Designing a minibinder for a putative nickel-responsive regulator

The site on this target, a putative nickel-responsive regulator from Halobacteria, poses a problem of mixed chemistry. Its strands display valine, isoleucine and other nonpolar side chains among polar ones, while the neighboring helices are rich in aspartate and glutamate. Covering nonpolar surface is generally favorable, but taking water away from a charged group has a cost that new interactions must repay.

The target sequence is: MSDDIDRISLTLPSSMVDRLDGIVDDWEYDSRSEAVRDSLRDFFADYEWETGGDARHHGTIVIVHDHHVDGIADDLQTVQHEMAEAITSVQHIHLSHDTCMETLVVEGSAGDITELANRLRALSGVQQVKVVVVDE

The starting binder, 65 residues long, is: NPISGYDAEEVLASAERMAERYPGDLTVLQAIYGILEVLPDQLADPKPVRRFKRRVRRRIYRALQ

This is the structural model for those sequences.
């Protein structure tokens, strides 16, 4: 291993350990430790998101929209242009005749990413906006 | 579905090829990770997608350091 490893011991309710083991199996984790590390990364990201001020985050905003709604393409382009400093790249995917998906690769403060996501959520024709943070 | 060329199975296969072709490219990996967040809802068996998503997540973490 190239990283320092500490060993810790925890005491948990048996039902919680059973639930953990069920997820380890169902989601095909290699070990309890892998599942716990993913859980802790999410926990740290939530903490940093809520408290972090200017901390820089990496993530993806996934947008699902009805492309038949008048003005949706122009509205999406306007928001992306105005928030361009937070956006590294954009990918467009047709899901069906009526529905498209964009992925916006983003980097910025929690405030900037939240503002971008909220502006997208407010657009007529946008059906879903998911913010996926992928920080260490 | 008249877009079977872009259905969830083909999107997954394309994402797998891109991850192999660009294994350390942060922009590519982040885009794939986002796609994989929505993709399980459209598959009969989402378990292979979740495993792939975890591999992509680990590569993103390595690229960020």
């Amino acid at each position: 291993m190239s990283d320092d490893i500490d060993r810790i011991s925890l005491t948990l309710p048996s039902s919680m350990v059973d639930r953990l083991d069920g997820i380890v199996d169902d989601w095909e984790y290699d070990s309890r430790s892998e599942a716990v590390r993913d859980s802790l990364r999410d926990f740290f990201a939530d903490y940093e998101w809520e408290t972090g001020g200017d901390a820089r985050h990496h993530g993806t905003i996934v947008i699902v929209h009805d492309h038949h709604v008048d003005g949706i393409a122009d509205d999406l382009q306007t928001v992306q242009h105005e928030m361009a400093e937070a956006i590294t790249s954009v990918q467009h995917i047709h899901l069906s005749h009526d529905t498209c998906m964009e992925t916006l690769v983003v980097e910025g403060s929690a405030g900037d990413i939240t503002e971008l996501a909220n502006r997208l959520r407010a657009l007529s024709g946008v059906q879903q906006v998911k913010v996926v943070v992928v920080d260490e | 579905n008249p877009i079977s060329g872009y259905d969830a199975e083909e999107v997954l296969a394309s994402a797998e090829r891109m991850a192999e072709r660009y294994p350390g490219d942060l922009t590519v990996l982040q885009a794939i990770y986002g796609i994989l967040e929505v993709l399980p809802d459209q598959l009969a068996d989402p378990k292979p997608v979740r495993r792939f998503k975890r591999r992509v997540r680990r590569r993103i973490y390595r690229a960020l350091q």

All structures and binding effects described here come from computation, not measurement. Each round mutates the best design so far, called the reference, and is judged against it. Residues belong to the binder unless identified as the target's.

Round 1. Consider Glu37 to Asp, in helix 2. Predicted affinity is about the same, and the starting design remains the reference. Glu37 rests against target Val132, and the shorter Asp keeps that contact while adding a salt bridge to target Lys130. Elsewhere, Val38 loses contact with target Met101. An extra ion pair need not bring a net gain.

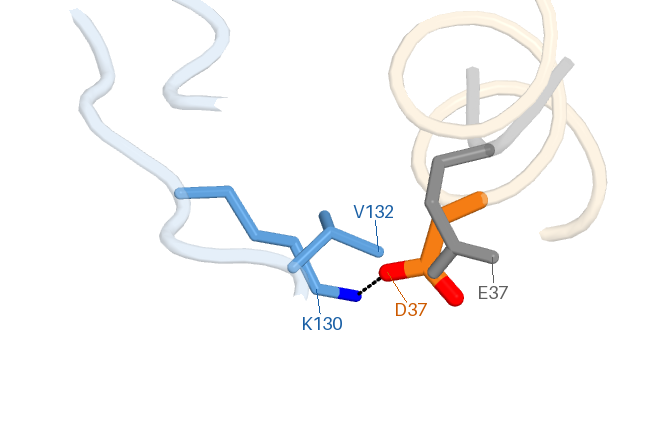
Glu37 to Asp beside target Lys130 and Val132, with the old side chain gray, the new one orange and the target's residues blue. These views use one predicted model apiece and draw its polar contacts as dashes; the discussion ignores those that don't recur across predictions.

Round 2. For Tyr61 to Arg, in helix 3, predicted binding improves greatly. Tyr lies against target Arg41, Val134, Asp135 and Glu136. Arg still touches the first two, forms salt bridges with target Asp38 and Asp42, and hydrogen-bonds to the backbone of target Asp135. Pairing with two carboxylates probably outweighs the repulsion from target Arg41. This mutant becomes the reference.

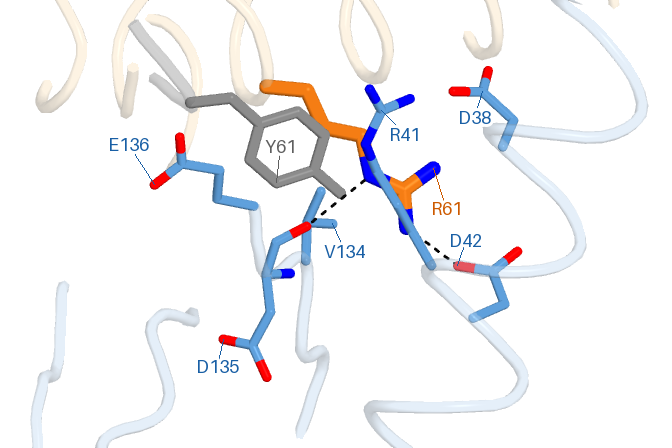
Tyr61 to Arg, with target Asp38, Arg41, Asp42 and Val134 through Glu136.

Round 3. Introducing Arg54 to Phe into helix 3 decreases predicted affinity, and Arg is retained. Either side chain contacts target Trp27, but the mutant loses two nearby salt bridges, from Arg50 to target Asp26 and from Arg55 to target Glu28. The ring gains no new partner and may disturb how the helix meets this acidic stretch.

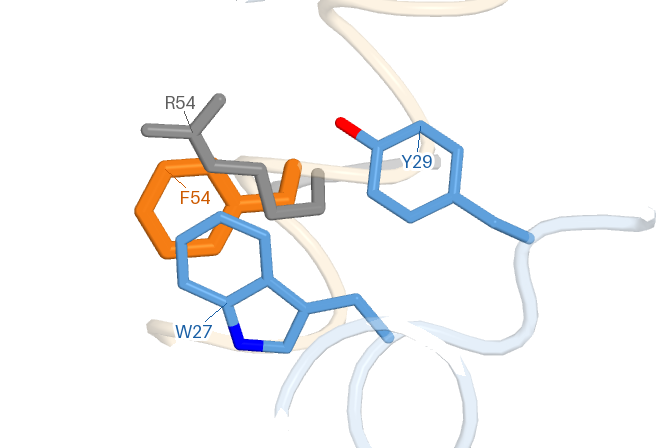
Arg54 to Phe, with target Trp27 and Tyr29.

Round 4. The mutant combining Glu37 to Asp with Leu64 to Met should bind far less avidly than the reference, and it is set aside. Asp37 preserves the contacts with target Lys130 and Val132. At the end of helix 3, Leu64 touches target His58, Asp135 and Glu136, whereas Met misses the aspartate. Lys47 also loses its salt bridge to target Asp26. Since Asp37 is tolerated in round 1, suspicion falls on Met64, though it is not tested alone.

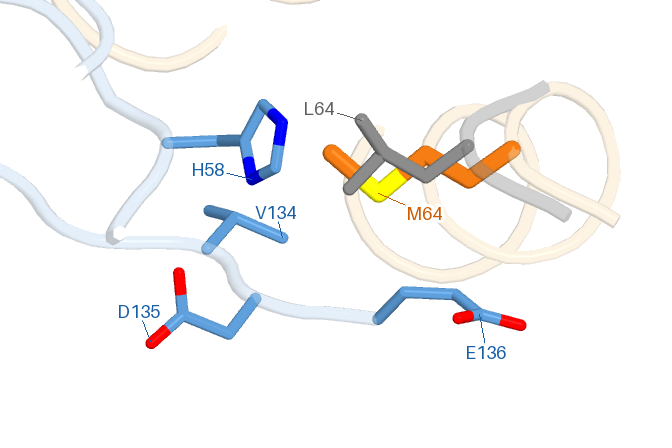
Leu64 to Met, with target His58 and Val134 through Glu136.

Round 5. Consider Arg51 to Lys, in helix 3. Modelled affinity is lowered, so Arg stays. Lys keeps the salt bridge to target Glu28 but gives up both packing and a backbone hydrogen bond with target Asp26, which also loses its bridge to Arg50. With charge conserved, the difference may lie in the reach and additional hydrogen-bond donors of arginine.

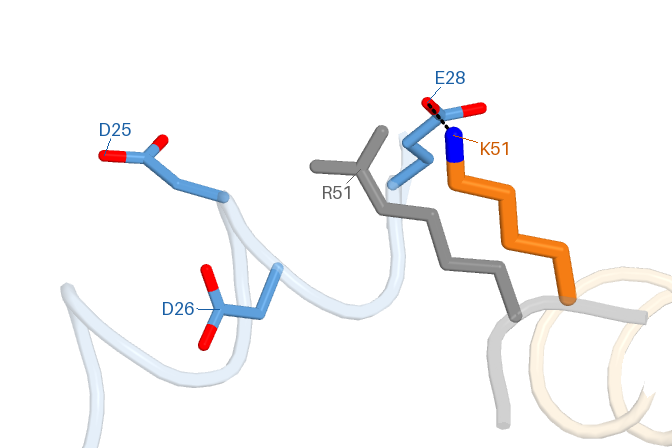
Arg51 to Lys, with target Asp25, Asp26 and Glu28.

Round 6. With Ala31 to Thr in helix 2 and Arg61 to Tyr, predicted binding deteriorates sharply, and neither is kept. Ala31 only grazes the target's strands, while Thr settles against target Gln91 and Thr103. Tyr61 offers a hydrogen bond to target Asp42 in place of the arginine's salt bridges. This reversal of round 2 is the likelier cause of the loss.

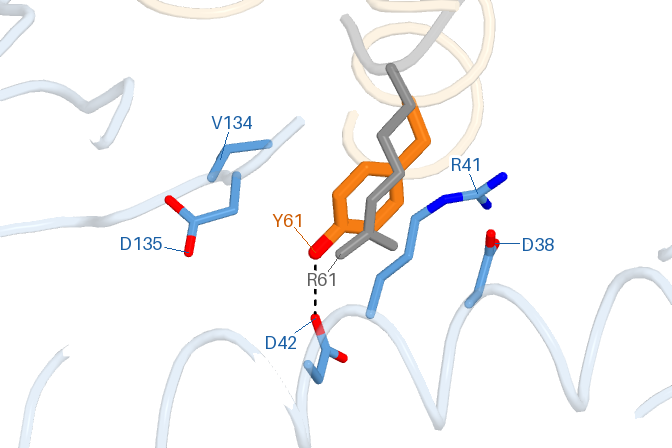
Arg61 to Tyr, with target Asp38, Arg41, Asp42, Val134 and Asp135.

Round 7. Introducing Tyr6 to Phe in helix 1 and Gln30 to Leu in helix 2 increases predicted affinity. Phe6 stays against target Leu95 but leaves target Ser96, which gains a hydrogen bond from the backbone of Ser4. Leu30 retains the contact with target Val105 and adds one with target Gly59. Its hydrogen bond to target Thr60 comes from the binder's backbone and survives the substitution. Leucine may suit this partly nonpolar surface better, but the credit cannot be divided. Both mutations enter the reference.

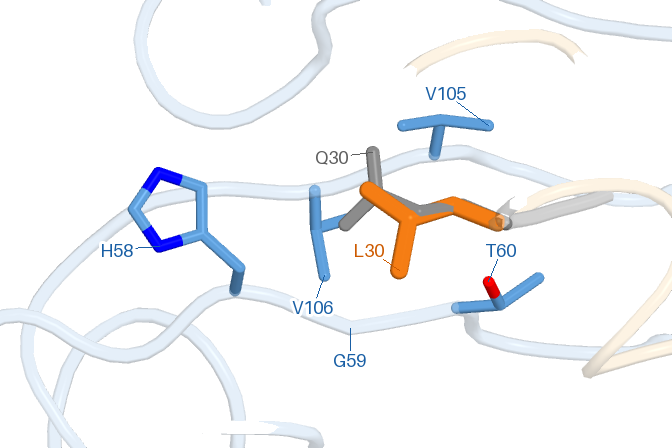
Gln30 to Leu, with target Gly59, Thr60 and Val105 among the residues shown.

Round 8. The mutant carrying Arg61 to Leu and Leu64 to Gln is expected to bind far less avidly, and the reference stands. Leu61 packs against the target but cannot form salt bridges with its Asp38 and Asp42. Gln64 exchanges packing against target His58, Asp135 and Glu136 for a hydrogen bond to the backbone of target Val134. Either the lost charge or the lost packing could be responsible, as could both.

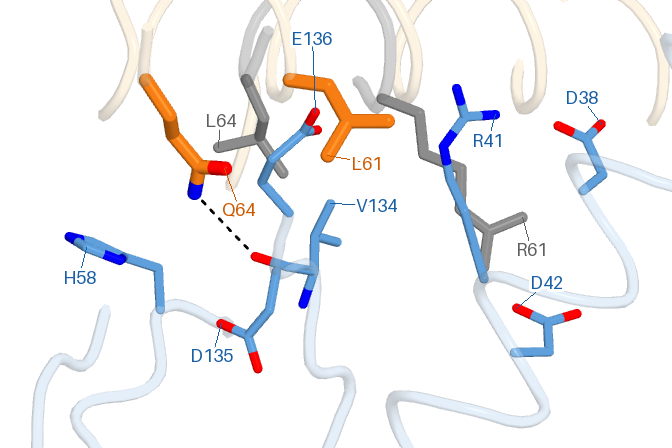
Arg61 to Leu and Leu64 to Gln, with target Asp38, Asp42, His58 and Val134 through Glu136.

Round 9. Consider Ile60 to Lys, Arg61 to Tyr and Arg62 to Gln, all in helix 3. Predicted affinity is greatly lowered, and none is retained. In the reference, Ile60 touches target Val134, Arg61 pairs with target Asp38 and Asp42, and Arg62 pairs with target Glu34. The mutant cannot be placed reliably on the target, so its contacts are unknown. Removing a nonpolar contact and several ion pairs together is a plausible explanation.

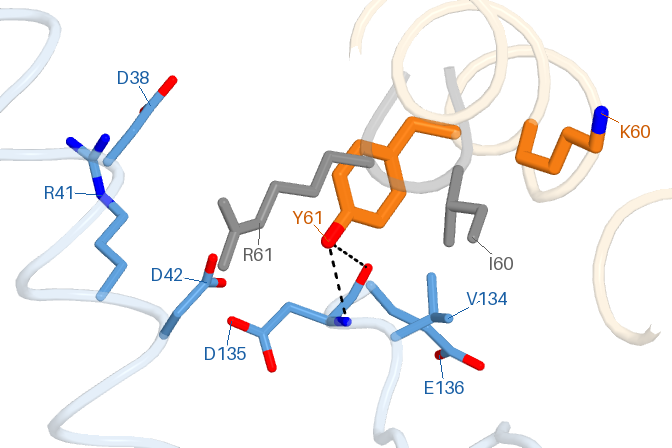
Arg61 to Tyr and Ile60 to Lys, with target Asp38, Arg41, Asp42 and Val134 through Glu136.

Round 10. With Phe6 to Glu, Ala31 to Thr and Pro46 to Lys, computed binding is essentially unchanged, and the reference is kept. Glu6 gives up the contact with target Leu95, and position 31 shifts from target Gln91 to target Thr103. Position 46, in helix 3, has no lasting contact in either form. Unless opposing effects cancel, Phe6 is dispensable, which hints that Leu30 matters more in round 7.

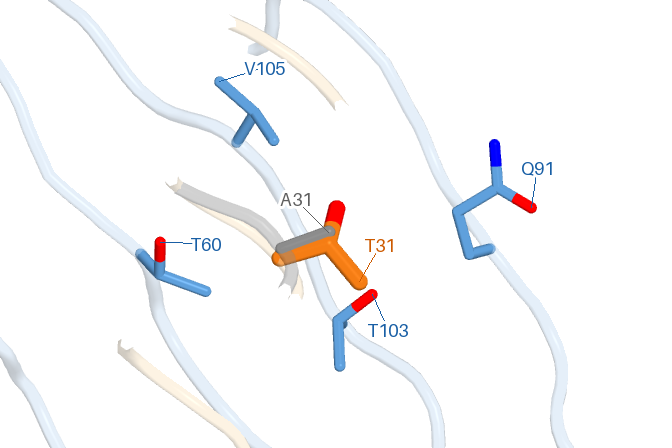
Ala31 to Thr, with target Thr60, Gln91, Thr103 and Val105.

Round 11. Introducing Glu37 to Ala leaves predicted affinity about where it is, and Glu stays. In this reference Glu37 touches target Lys130 and Val132 without a salt bridge, and Ala reaches only the lysine. Together with round 1, this suggests that neither length nor negative charge contributes much here.

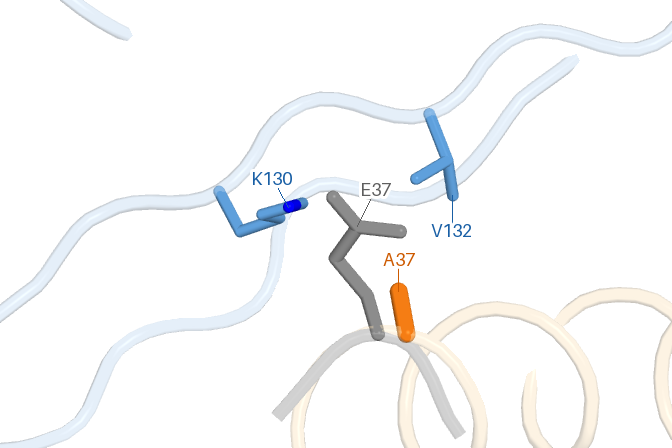
Glu37 to Ala, with target Lys130 and Val132.

Round 12. The mutant with Tyr33 to Trp and Arg54 to Asp is predicted to bind far less avidly and is discarded. Tyr33, in helix 2, spans target Val132 and Val134, but the larger Trp touches only the first. Asp54 still contacts target Trp27, yet brings negative charge into an acidic neighborhood. Poorer ring fit and repulsion are both reasonable inferences, and this round cannot separate them.

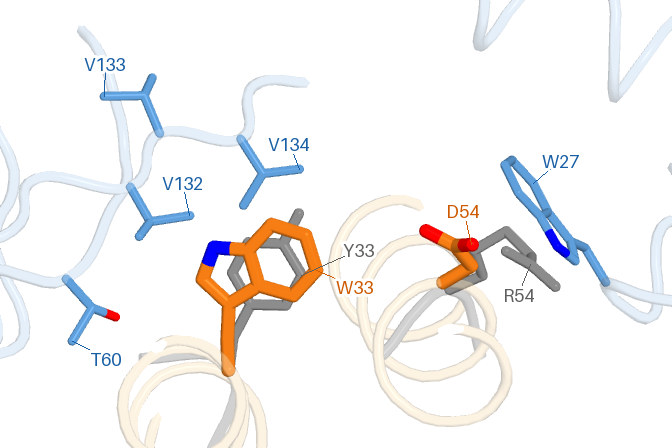
Tyr33 to Trp and Arg54 to Asp, with target Trp27, Thr60 and Val132 through Val134.

Round 13. Consider Glu10 to Arg in helix 1, with Pro48 to Ala and Arg57 to Lys in helix 3. Predicted affinity is raised, and all three pass into the reference. Glu10 has no stable partner on the target, whereas Arg hydrogen-bonds to the backbone of target Leu95. Lys57 preserves the salt bridge to target Asp42 and the contact with target Val134. Position 48 makes no steady contact before or after, although alanine generally favors a helix. The new hydrogen bond, the more positive charge and helix stability could each contribute.

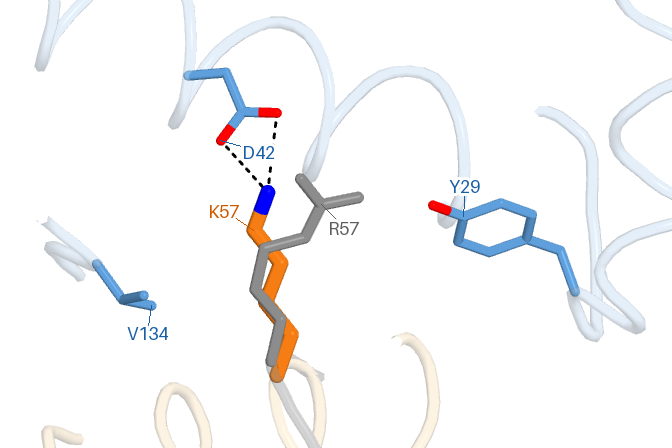
Arg57 to Lys, with target Tyr29, Asp42 and Val134.

Round 14. With Pro2 to Gln, Leu30 to His and Lys57 to Glu, modelled binding deteriorates greatly, and the reference holds. In the N-terminal loop, Pro2 touches target Val64, Gln127 and Gln128, while Gln keeps only target Gln127. His30 hydrogen-bonds to target Thr60 but leaves target Gly59. Glu57 replaces the salt bridge to target Asp42 with a close approach of like charges. That repulsion is a natural suspect, though all three mutations may play a part.

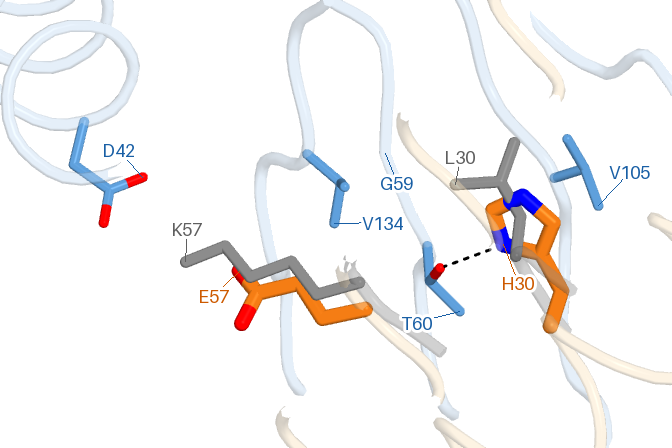
Leu30 to His and Lys57 to Glu, with target Asp42, Gly59, Thr60, Val105 and Val134.

Round 15. Introducing Arg61 to Tyr alone decreases predicted affinity, so Arg remains. Tyr lies against target Arg41, Val134 and Asp135 and hydrogen-bonds to target Asp42, but both salt bridges disappear. Tyr33, Lys57 and Ile60 also lose contact with target Val134. The preference for Arg therefore persists in this later background, with a smaller margin than in round 2.

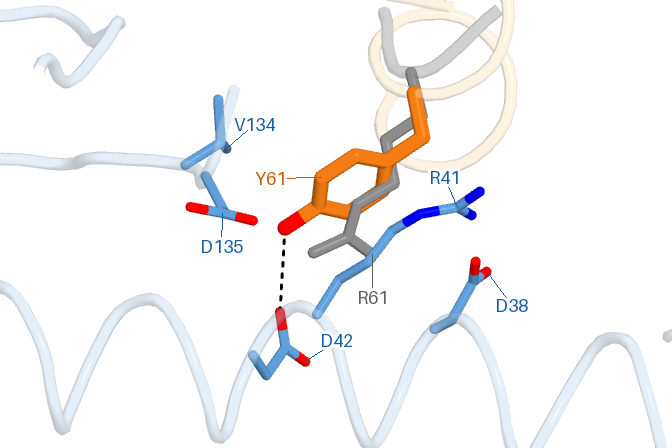
Arg61 to Tyr beside target Asp38, Arg41, Asp42, Val134 and Asp135.

Round 16. The Ile35 to Val mutant is expected to bind about as well as the reference and is not adopted. Ile35, in helix 2, rests on target Ile93 and Thr103, which the shorter Val only brushes. The packing supplied by the extra carbon appears to be worth little.

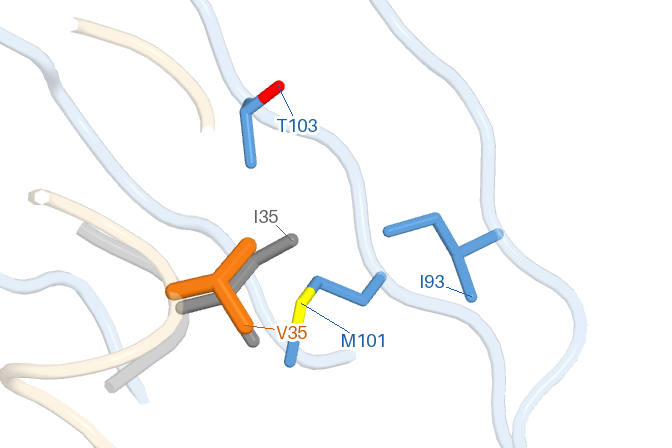
Ile35 to Val, with target Ile93, Met101 and Thr103.

Round 17. Consider Arg61 to Asn. Computed affinity is lowered, and the reference is unchanged. Asn touches target Arg41 and hydrogen-bonds to target Asp38, but loses the salt bridges and the bond to the backbone of target Asp135. As with Tyr, a neutral hydrogen bond seems an incomplete substitute for a long, positively charged side chain.

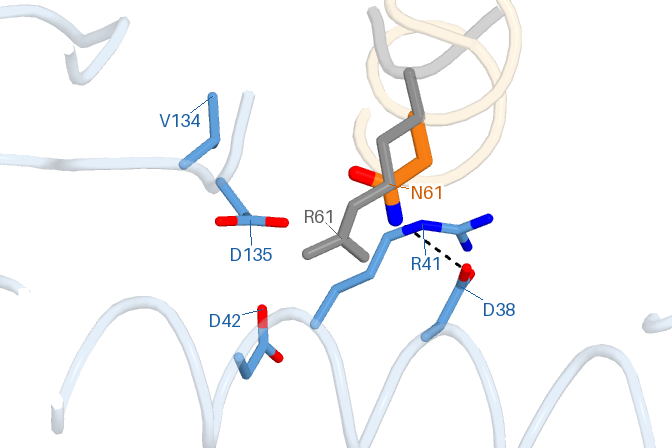
Arg61 to Asn, with target Asp38, Arg41, Asp42, Val134 and Asp135.

Round 18. With Thr27 to Val, Ala31 to Thr and Arg61 to Tyr, predicted binding deteriorates, and none is carried forward. Position 27, in helix 2, only skims target Thr88, Ser89 and Val105 in either form, while Thr31 gains firmer contact with target Thr103. Tyr61 again trades the salt bridges for a hydrogen bond to target Asp42. The result resembles round 15, so Tyr61 may be enough to explain it.

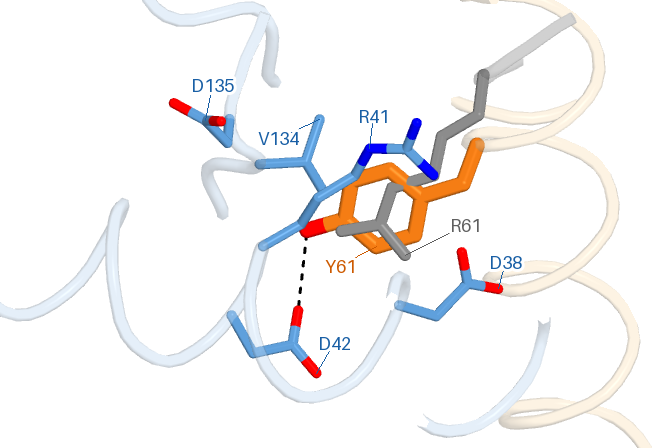
Arg61 to Tyr among target Asp38, Arg41, Asp42, Val134 and Asp135.

Round 19. Introducing Val28 to Thr into helix 2 leaves predicted affinity essentially unchanged, and Val stays. Neither residue makes lasting contact with the target, and their similar shapes probably make the exchange easy to accommodate.

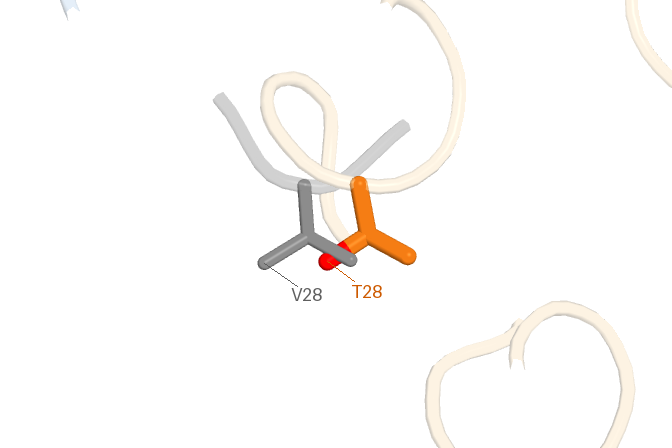
Val28 to Thr, with no target residue near enough to be drawn.

The best design is the reference from round 13, which is predicted to bind far better than the start and has a confidently modelled interface. It carries Tyr6 to Phe, Glu10 to Arg, Gln30 to Leu, Pro48 to Ala, Arg57 to Lys and Tyr61 to Arg.

Its sequence is: NPISGFDAERVLASAERMAERYPGDLTVLLAIYGILEVLPDQLADPKAVRRFKRRVKRRIRRALQ

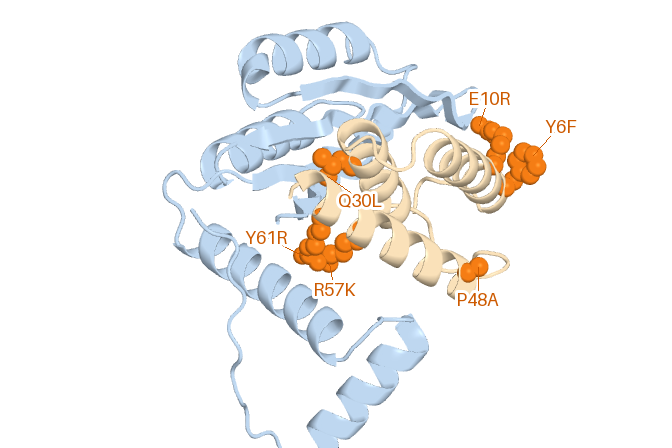
The final complex, with the target pale blue, the binder pale orange and the side chains that differ from the start as orange spheres.

The predictions favor, above all, positive side chains on helix 3 facing the target's acidic helices. The clearest case is Arg61, which reaches both target Asp38 and Asp42 and outperforms Tyr and Asn in single mutations. In the final model, Arg54 pairs with target Asp38, Lys57 with target Asp42 and Arg58 with target Glu34. Arg is preferred to Phe at position 54, and even to Lys at position 51, although Arg51 has no steady contact in the final complex.

Over the target's strands and C-terminal tail, the predictions favor largely nonpolar packing from Pro2, Leu30, Tyr33, Val38, Ile60 and Leu64, with Arg10 adding a hydrogen bond to the target's backbone. These preferences are less certain, because they rest on modelled contacts and combined mutations. Position 28 tolerates Thr, position 35 Val, and position 37 Asp or Ala. The changes to avoid are neutral residues at position 61 and, on the evidence of combined mutations, acidic residues at 54 or 57 and replacements that reduce the packing of Tyr33 or Leu64.